# Nanobody variants against a MaoC/PaaZ domain protein

The target is a MaoC/PaaZ C-terminal domain-containing protein from Hyphomicrobiales.

Target sequence: MQDFHVKPGDTAVFTKTVGESDVYLFAGITGDFAPNHVNRAFMERSRFGRLQAHGALLVGFMSTVAAMIAARTPPEANEIAVALGYDRIRFVAPVFLGDTVTTHYRVSSVDTVRRRASAAIEVTNQDGTVVAVASHTLAWLANTPAAG

Starting nanobody, numbered sequentially along the chain: EVQLVESGGGVVQPGGSLRLSCAASGFTLSDNTMYWYRQAAGIERELIASITITGETAYVDSVKGRFTISRDNSENTMYLQMNSLRAEDTGLYYCAKPDSDSGIFYGRPNSLDYWGQGTLVTVSS

Modelled complex:
């Protein structure tokens, strides 16, 4: 059995400015046309003043950093990484169009027998403010083709 | 329960050094972005240093090159190494973490919900 390549302290980051195109494409793909994301006149009169990114769009960026960790799987391990889930996703500050966010993934612990990684995720904006948090579990499965 | 306890403050001459500690309990320090703030008398508290869960550090210009934020994950403790201290560095120093579990923040500058008691640094000539 191969040693498990994942170690506590492994990290990945992804930085992106959230533009109108990101938010409108996400709305179109998901059907989430809440006025927060698509109705500028309404939001200009709201307590927020501006259009906001979907909280769920940020979870997409969390998927990106998890994929960066998964991409480090050694080819000789003959494994495929799968996300088992997110826990306690919280959106703790709004993300406005034009904000630059950095998604941070840090492996907190590993289970070398079950070949799983538990990770902390934070999303920060250009001011260093944490805007979202989650926990994530990634698992490595044997990638043996079916016998013919 | 989340608790943050600062220590290491004291009286020091200009040009001197101090190392502040922030002992965390009730959460895993390395799984959170952490902050150092300072507050001079009669002034709003000022963010001076931060460290992300992936290890990126940031500093306000007035302390760059003089202060270093770090952490020891095995002791669940964060540090602020302060070198070349100046009179204007005098104040209460707080460590802080964002509240990710108990509140929803919408469109306003967030108050960090977890603070220590502060440790006093006095730089006197």
């Amino acid at each position: 059995m191969q040693d498990f390549h994942v170690k506590p302290g492994d990290t990945a980051v992804f930085t992106k400015t959230v533009g109108e195109s990101d938010v409108y494409l996400f709305a179109g793909i998901t059907g989430d046309f809440a006025p927060n994301h698509v109705n500028r006149a309404f939001m200009e009169r709201s307590r927020f003043g501006r259009l906001q990114a979907h909280g769920a769009l940020l979870v997409g960026f969390m998927s990106t950093v998890a994929a960066m960790i998964a991409a480090r799987t050694p080819p000789e391990a003959n494994e495929i990484a799968v996300a088992l889930g997110y826990d306690r996703i919280r959106f703790v500050a709004p993300v406005f169009l034009g904000d630059t966010v950095t998604t941070h993934y840090r492996v907190s612990s590993v289970d070398t027998v079950r070949r799983r990684a538990s990770a902390a995720i934070e999303v920060t904006n250009q001011d260093g403010t944490v805007v979202a948090v989650a926990s994530h579990t990634l698992a490595w499965l044997a990638n043996t083709p079916a016998a013919g | 329960e989340v608790q943050l306890v600062e220590s290491g403050g004291g009286v020091v001459q200009p040009g001197g050094s101090l190392r502040l500690s922030c002992a965390a309990s009730g959460f895993t320090l390395s799984d959170n972005t952490m902050y150092w703030y300072r507050q001079a008398a009669g002034i709003e508290r000022e963010l001076i240093a931060s460290i992300t869960i992936t290890g990126e550090t940031a500093y306000v210009d007035s302390v760059k090159g003089r202060f270093t934020i770090s952490r020891d994950n095995s002791e669940n403790t964060m540090y602020l190494q302060m070198n070349s201290l100046r009179a204007e560095d005098t104040g209460l120093y707080y460590c802080a973490k964002p509240d990710s579990d108990s509140g929803i923040f919408y469109g306003r500058p967030n108050s960090l919900d977890y603070w220590g008691q502060g440790t006093l640094v006095t730089v006197s000539s």

All structures and changes in binding described here are computed predictions, not measurements.

## CDR1, CDR3 and the target's loops

Variant 1. The starting nanobody is the first template, meaning the best design so far. Its N32 grazes target E122, and its R108 has no lasting contact. Does N32Y+R108Q sacrifice binding strength?

Prediction: Yes, much of the predicted strength is lost, and the template stays. The variant cannot be placed reliably on the target. Tyrosine may be too bulky at position 32, but either edit could be responsible.

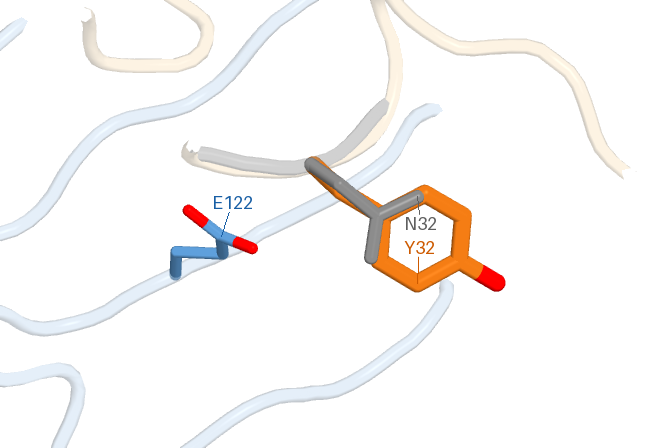
N32Y near target E122, with the old side chain gray, the new one orange and the target blue. Each close-up shows one of several predicted models, with close polar atoms joined by dashes; the text counts only contacts that most of the models share.

Variant 2. In CDR3, I104 brushes target F91 and V92, and G107 brushes target F48. Should we expect I104Y+G107Y to leave binding intact, or change it?

Prediction: Modelled binding changes for the better, and this becomes the template. Both tyrosines rest against target A93 and P94, and Y104 forms a backbone-to-backbone hydrogen bond with target F91. Binder Y106 leaves target F48, and binder R71 is no longer near the like-charged target R106. Aromatic rings plausibly suit the nonpolar alanine and proline, though neither edit can be credited alone.

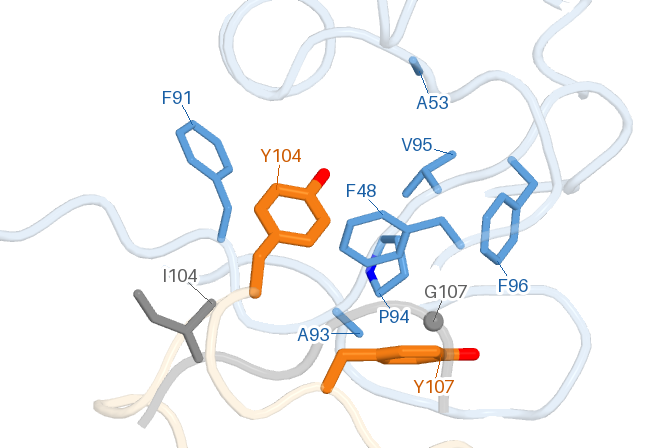
I104Y+G107Y with target F48, F91, A93 and P94.

Variant 3. In CDR3, S100 lies against target V133, and F105 now just reaches target R47. Following S100R+F105G, how does the binder compare with the template?

Prediction: It is expected to bind comparably, and neither edit is kept. R100 still meets target V133 and hydrogen-bonds to the backbone of target A134, while G105 pairs its backbone with that of target V92. The new bonds may only repay the cost of displacing water and ordering a more flexible loop.

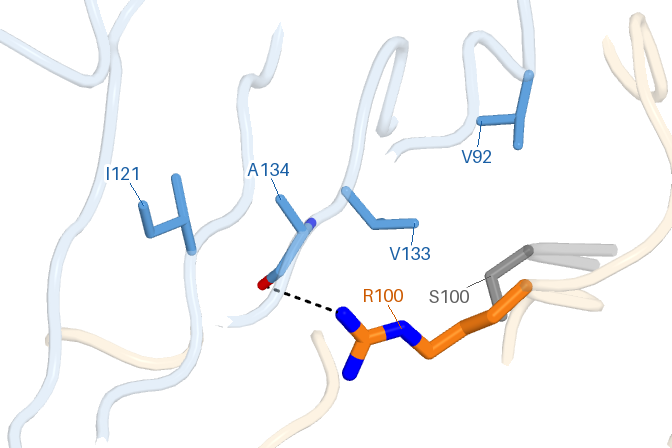
S100R with target V92, V133 and A134.

Variant 4. Y35 in CDR1 hydrogen-bonds to the backbone of target G128, and G103 in CDR3 skims target F91 and V92. Does Y35Q+G103Q cost binding strength?

Prediction: Yes, computed strength falls sharply, so the template stands. No dependable bound structure emerges. Glutamine may not reach as far as the tyrosine hydroxyl, or position 103 may need glycine's flexibility.

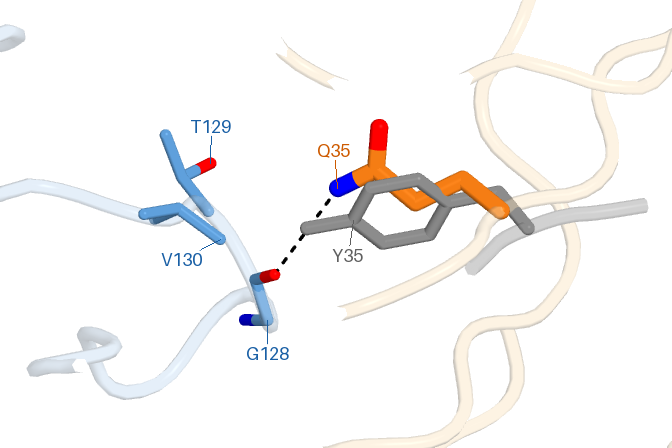
Y35Q with target G128, T129 and V130.

## CDR2 and the contacts on either side

Variant 5. In CDR2, T52 rests on target H104, and E56 hydrogen-bonds to the same histidine. Should we expect T52E+E56M to preserve binding, or alter it?

Prediction: Predicted binding becomes far worse, and the edits are dropped. The binder's placement is uncertain. Glutamate may bring too much length and charge to a snug site, and methionine is a poor hydrogen-bonding substitute for E56.

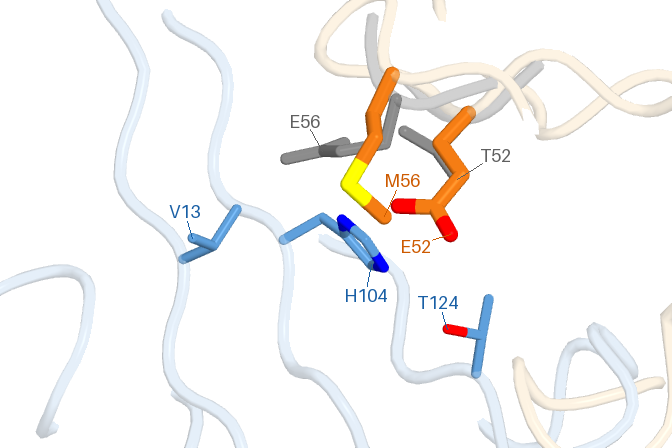
T52E+E56M overlaid on the template's pose, with target V13, H104 and T124.

Variant 6. Binder Y35 bonds to the backbone of target G128, while N110 in CDR3 has no regular partner. Following Y35L+N110L, how does binding compare with the template's?

Prediction: It is predicted to be worse, with no trustworthy pose, and the template remains. Leucine has no hydroxyl to offer target G128. Both replacements of Y35 accompany a loss, which suggests that the tyrosine matters, although neither is tested alone.

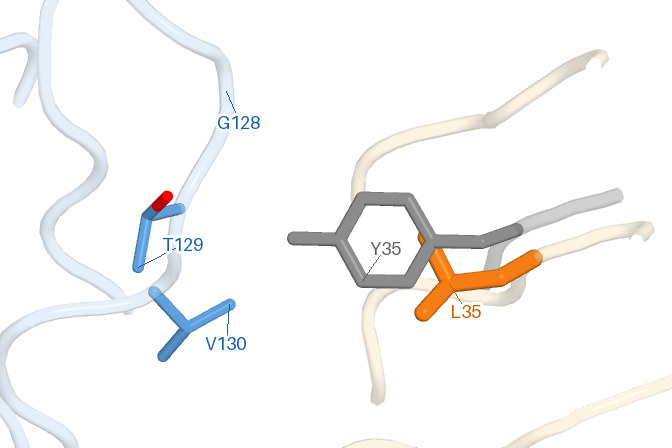
Y35L with target G128, T129 and V130.

Variant 7. Binder E56 bonds to target H104, and binder Y104 covers target A93 and P94 while its backbone bonds to target F91. Does E56T+Y104T sacrifice strength?

Prediction: Yes, modelled strength drops, and the edits are set aside. T56 only grazes the histidine, and T104 has no lasting contact. Binder Y35 also loses its hydrogen bond, and binder R71 again approaches target R106. Threonine is probably too small and polar to cover the patch that Y104 occupies, though E56T may contribute.

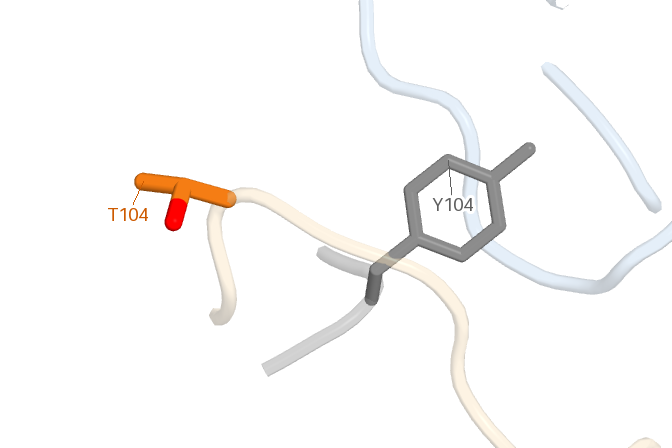
Y104T, with the old binder overlaid on the new pose and no target residue near enough to draw.

Variant 8. I53 in CDR2 nestles among target H104, R106, A120, I121 and E122, and binder G103 lightly meets target F91 and V92. Should we expect I53Q+G103I to leave binding intact, or change it?

Prediction: Computed binding changes greatly for the worse, so the template holds. There is no reliable structure to inspect. Glutamine probably puts a polar amide where a nonpolar side chain fits, and isoleucine may crowd or strain CDR3.

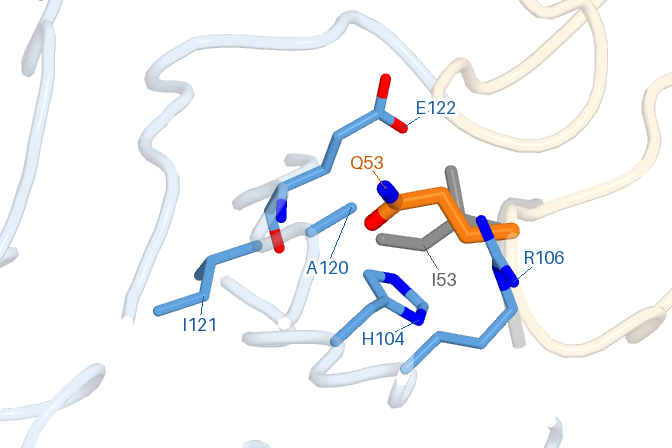
I53Q overlaid on the template's pose, with target H104, R106, A120, I121 and E122.

Variant 9. D31 in CDR1 forms a salt bridge with target R106, hydrogen-bonds to target S108 and touches target A120. Binder E56 bonds to target H104. Following D31L+E56S, how does the binder compare with the template?

Prediction: Its expected binding is about the same, and the template is unchanged. L31 lies against the same target residues without the polar bonds, S56 barely reaches the histidine, and binder R71 nears target R106. Nonpolar contact from leucine may offset the lost polar interactions.

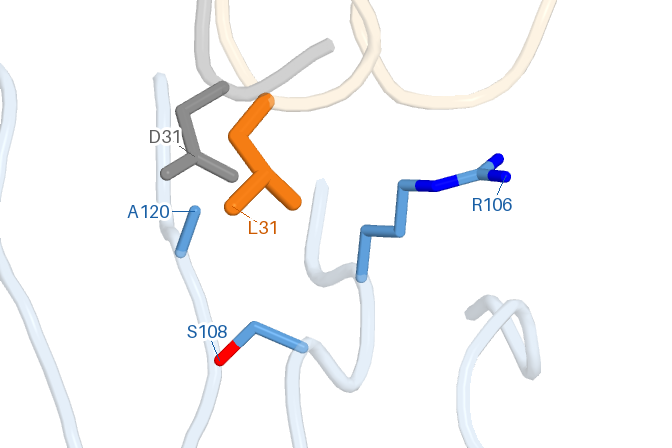
D31L with target R106, S108 and A120.

Variant 10. Binder T52 sits against target H104, and binder Y104 engages target F91, A93 and P94. Does T52L+Y104V give up binding strength?

Prediction: Yes, the predicted loss is large, and neither edit is carried forward. The bound arrangement is unresolved. Leucine, like glutamate, may be too large for position 52, while valine, like threonine, may be too short for position 104.

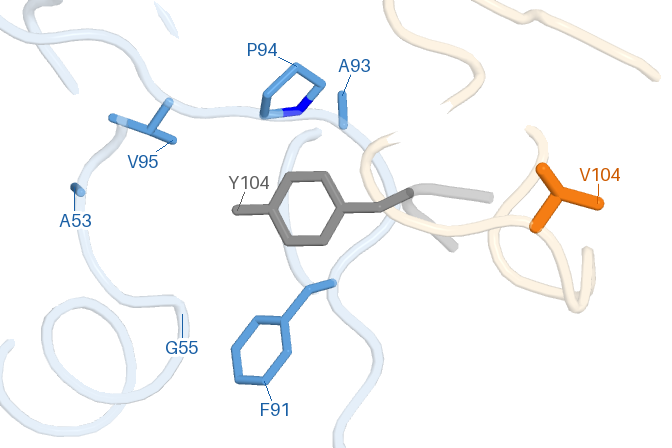
Y104V overlaid on the template's pose, with target F91, A93 and P94.

## CDR3 beside target V92 and V130

Variant 11. In CDR3, P98 touches target V130, and S102 makes no consistent contact. Should we expect P98I+S102R to preserve binding, or alter it?

Prediction: Modelled binding improves greatly, and this variant becomes the template. I98 spans target V92 and V130, and R102 hydrogen-bonds to the backbone of target V92. Binder D101 gains a salt bridge with target R90, although binder R71 comes close to target R106. Isoleucine plausibly suits the nonpolar valines, and arginine has reach that serine lacks, but their contributions cannot be separated.

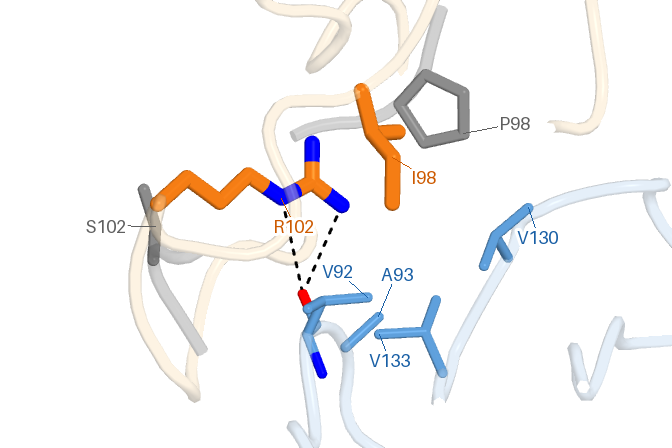
P98I+S102R with target V92, A93, V130 and V133.

## The target's strands and its F91 loop

Variant 12. Binder N32 brushes target E122, and binder E56 now only skims target V13, T102 and H104. Following N32K+E56V, how does binding compare with the template's?

Prediction: It is computed to be weaker, so the template stays. K32 still grazes target E122, V56 grazes target H104, and binder I98 loses contact with target V92. The faint contacts at the edited positions do not explain the decline.

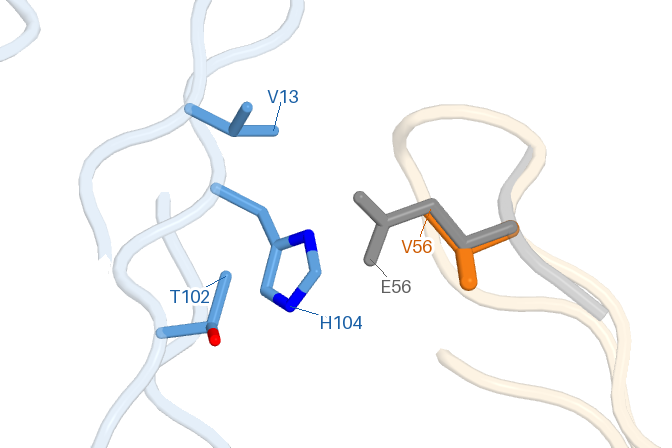
E56V with target V13, T102 and H104.

Variant 13. Binder I53 contacts target H104, R106, A120, I121 and E122, while binder G103 brushes target F91 and V92. Does I53V+G103K sacrifice strength?

Prediction: Yes, predicted strength falls steeply, and the edits are discarded. V53 retains only target R106 and E122, and K103 finds no stable partner. The loss comes despite new polar bonds from binder S30 and D31 to target R106, and from binder E56 to target H104. Valine probably underfills the site, though losing G103 may also matter.

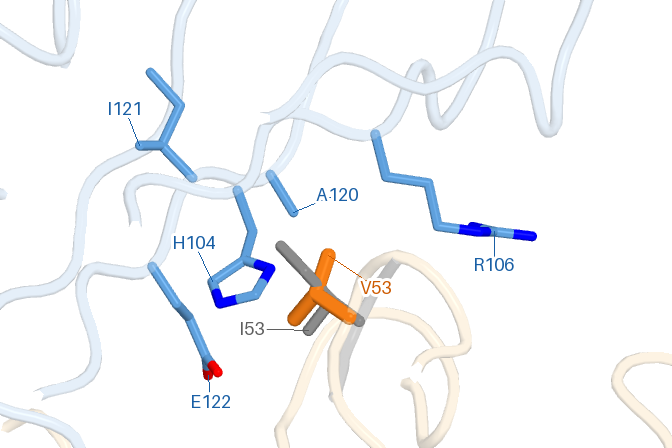
I53V with target H104, R106, A120, I121 and E122.

Variant 14. T54 in CDR2 fits against target T11, V13 and H104 and hydrogen-bonds to that histidine. Binder Y104 now leans on target F91. Should we expect T54D+Y104T to leave binding intact, or change it?

Prediction: Binding is expected to be far worse, and the template is retained. No convincing pose is found. The drop exceeds that of variant 7, which also contains Y104T, hinting that aspartate's charge is unwelcome beside the nonpolar target V13. However, the two variants have different templates.

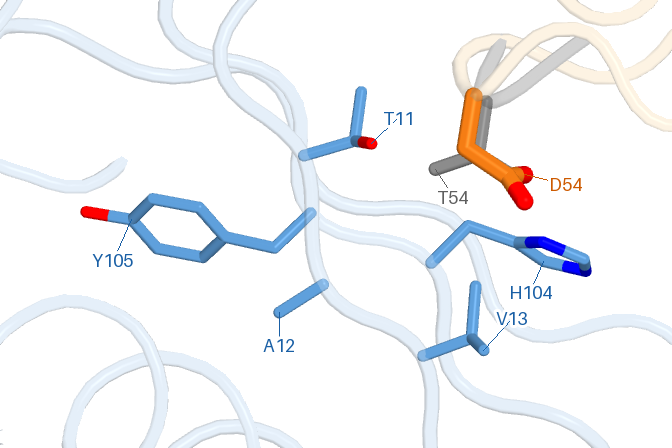
T54D with target T11, V13 and H104.

Variant 15. Binder D31 hydrogen-bonds to target S108 and touches target A120, and binder Y104 rests on target F91. Following D31L+Y104I, how does the binder compare with the template?

Prediction: It is predicted to bind better, and both edits are kept. L31 lies along target R106, S108 and A120. I104, the starting residue restored, covers target A93 and P94 and pairs its backbone with that of target F91. Binder Y35 settles against target G128, and binder I53 gains a backbone hydrogen bond to target R106. Leucine may cost less here than in variant 9 because D31 has no salt bridge to lose, but the gain could equally come from Y104I.

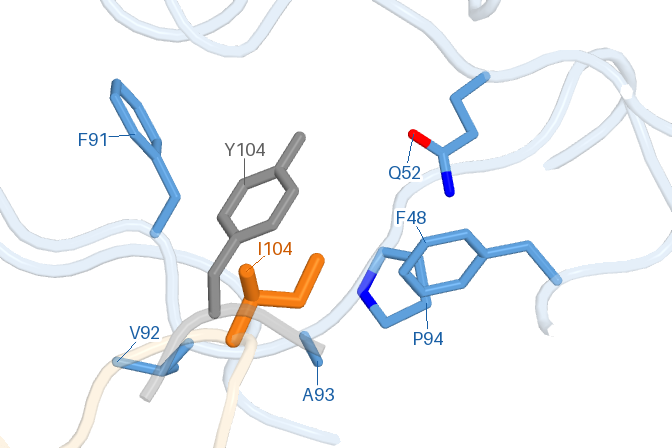
Y104I with target F91, V92, A93 and P94.

## The whole interface

The best design overall is variant 15, which carries D31L+P98I+S102R+G107Y relative to the start and is predicted to bind far better, with a confidently modelled interface.

Final sequence: EVQLVESGGGVVQPGGSLRLSCAASGFTLSLNTMYWYRQAAGIERELIASITITGETAYVDSVKGRFTISRDNSENTMYLQMNSLRAEDTGLYYCAKIDSDRGIFYYRPNSLDYWGQGTLVTVSS

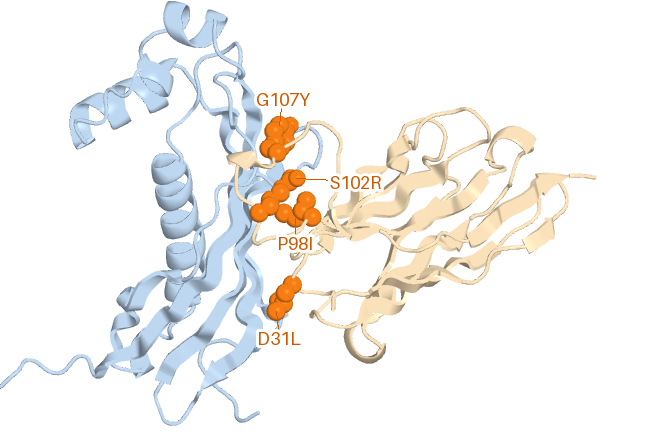
The final complex, with the target pale blue, the binder pale orange and side chains that differ from the start as orange spheres.

Because the edits come in pairs, preferences at single positions are inferences. On the target's strands, the predictions favor binder I53 flanked by small, uncharged T52 and T54, with leucine suitable at position 31. Binder T33 and Y35 supply hydrogen bonds to target E122 and G128, and binder D101 pairs with target R88, though T33 and D101 are never varied.

In CDR3, the predictions favor isoleucine at 98 against target V130, a long arginine at 102 reaching target V92, and isoleucine or tyrosine at 104 joining Y107 over target A93 and P94.

They disfavor larger residues at binder positions 32 and 52, a shorter or polar one at 53, negative charge at 54, small side chains at 104, and replacing Y35 or G103. Extra polar bonds alone do not ensure better predicted binding: every improvement also extends nonpolar contact.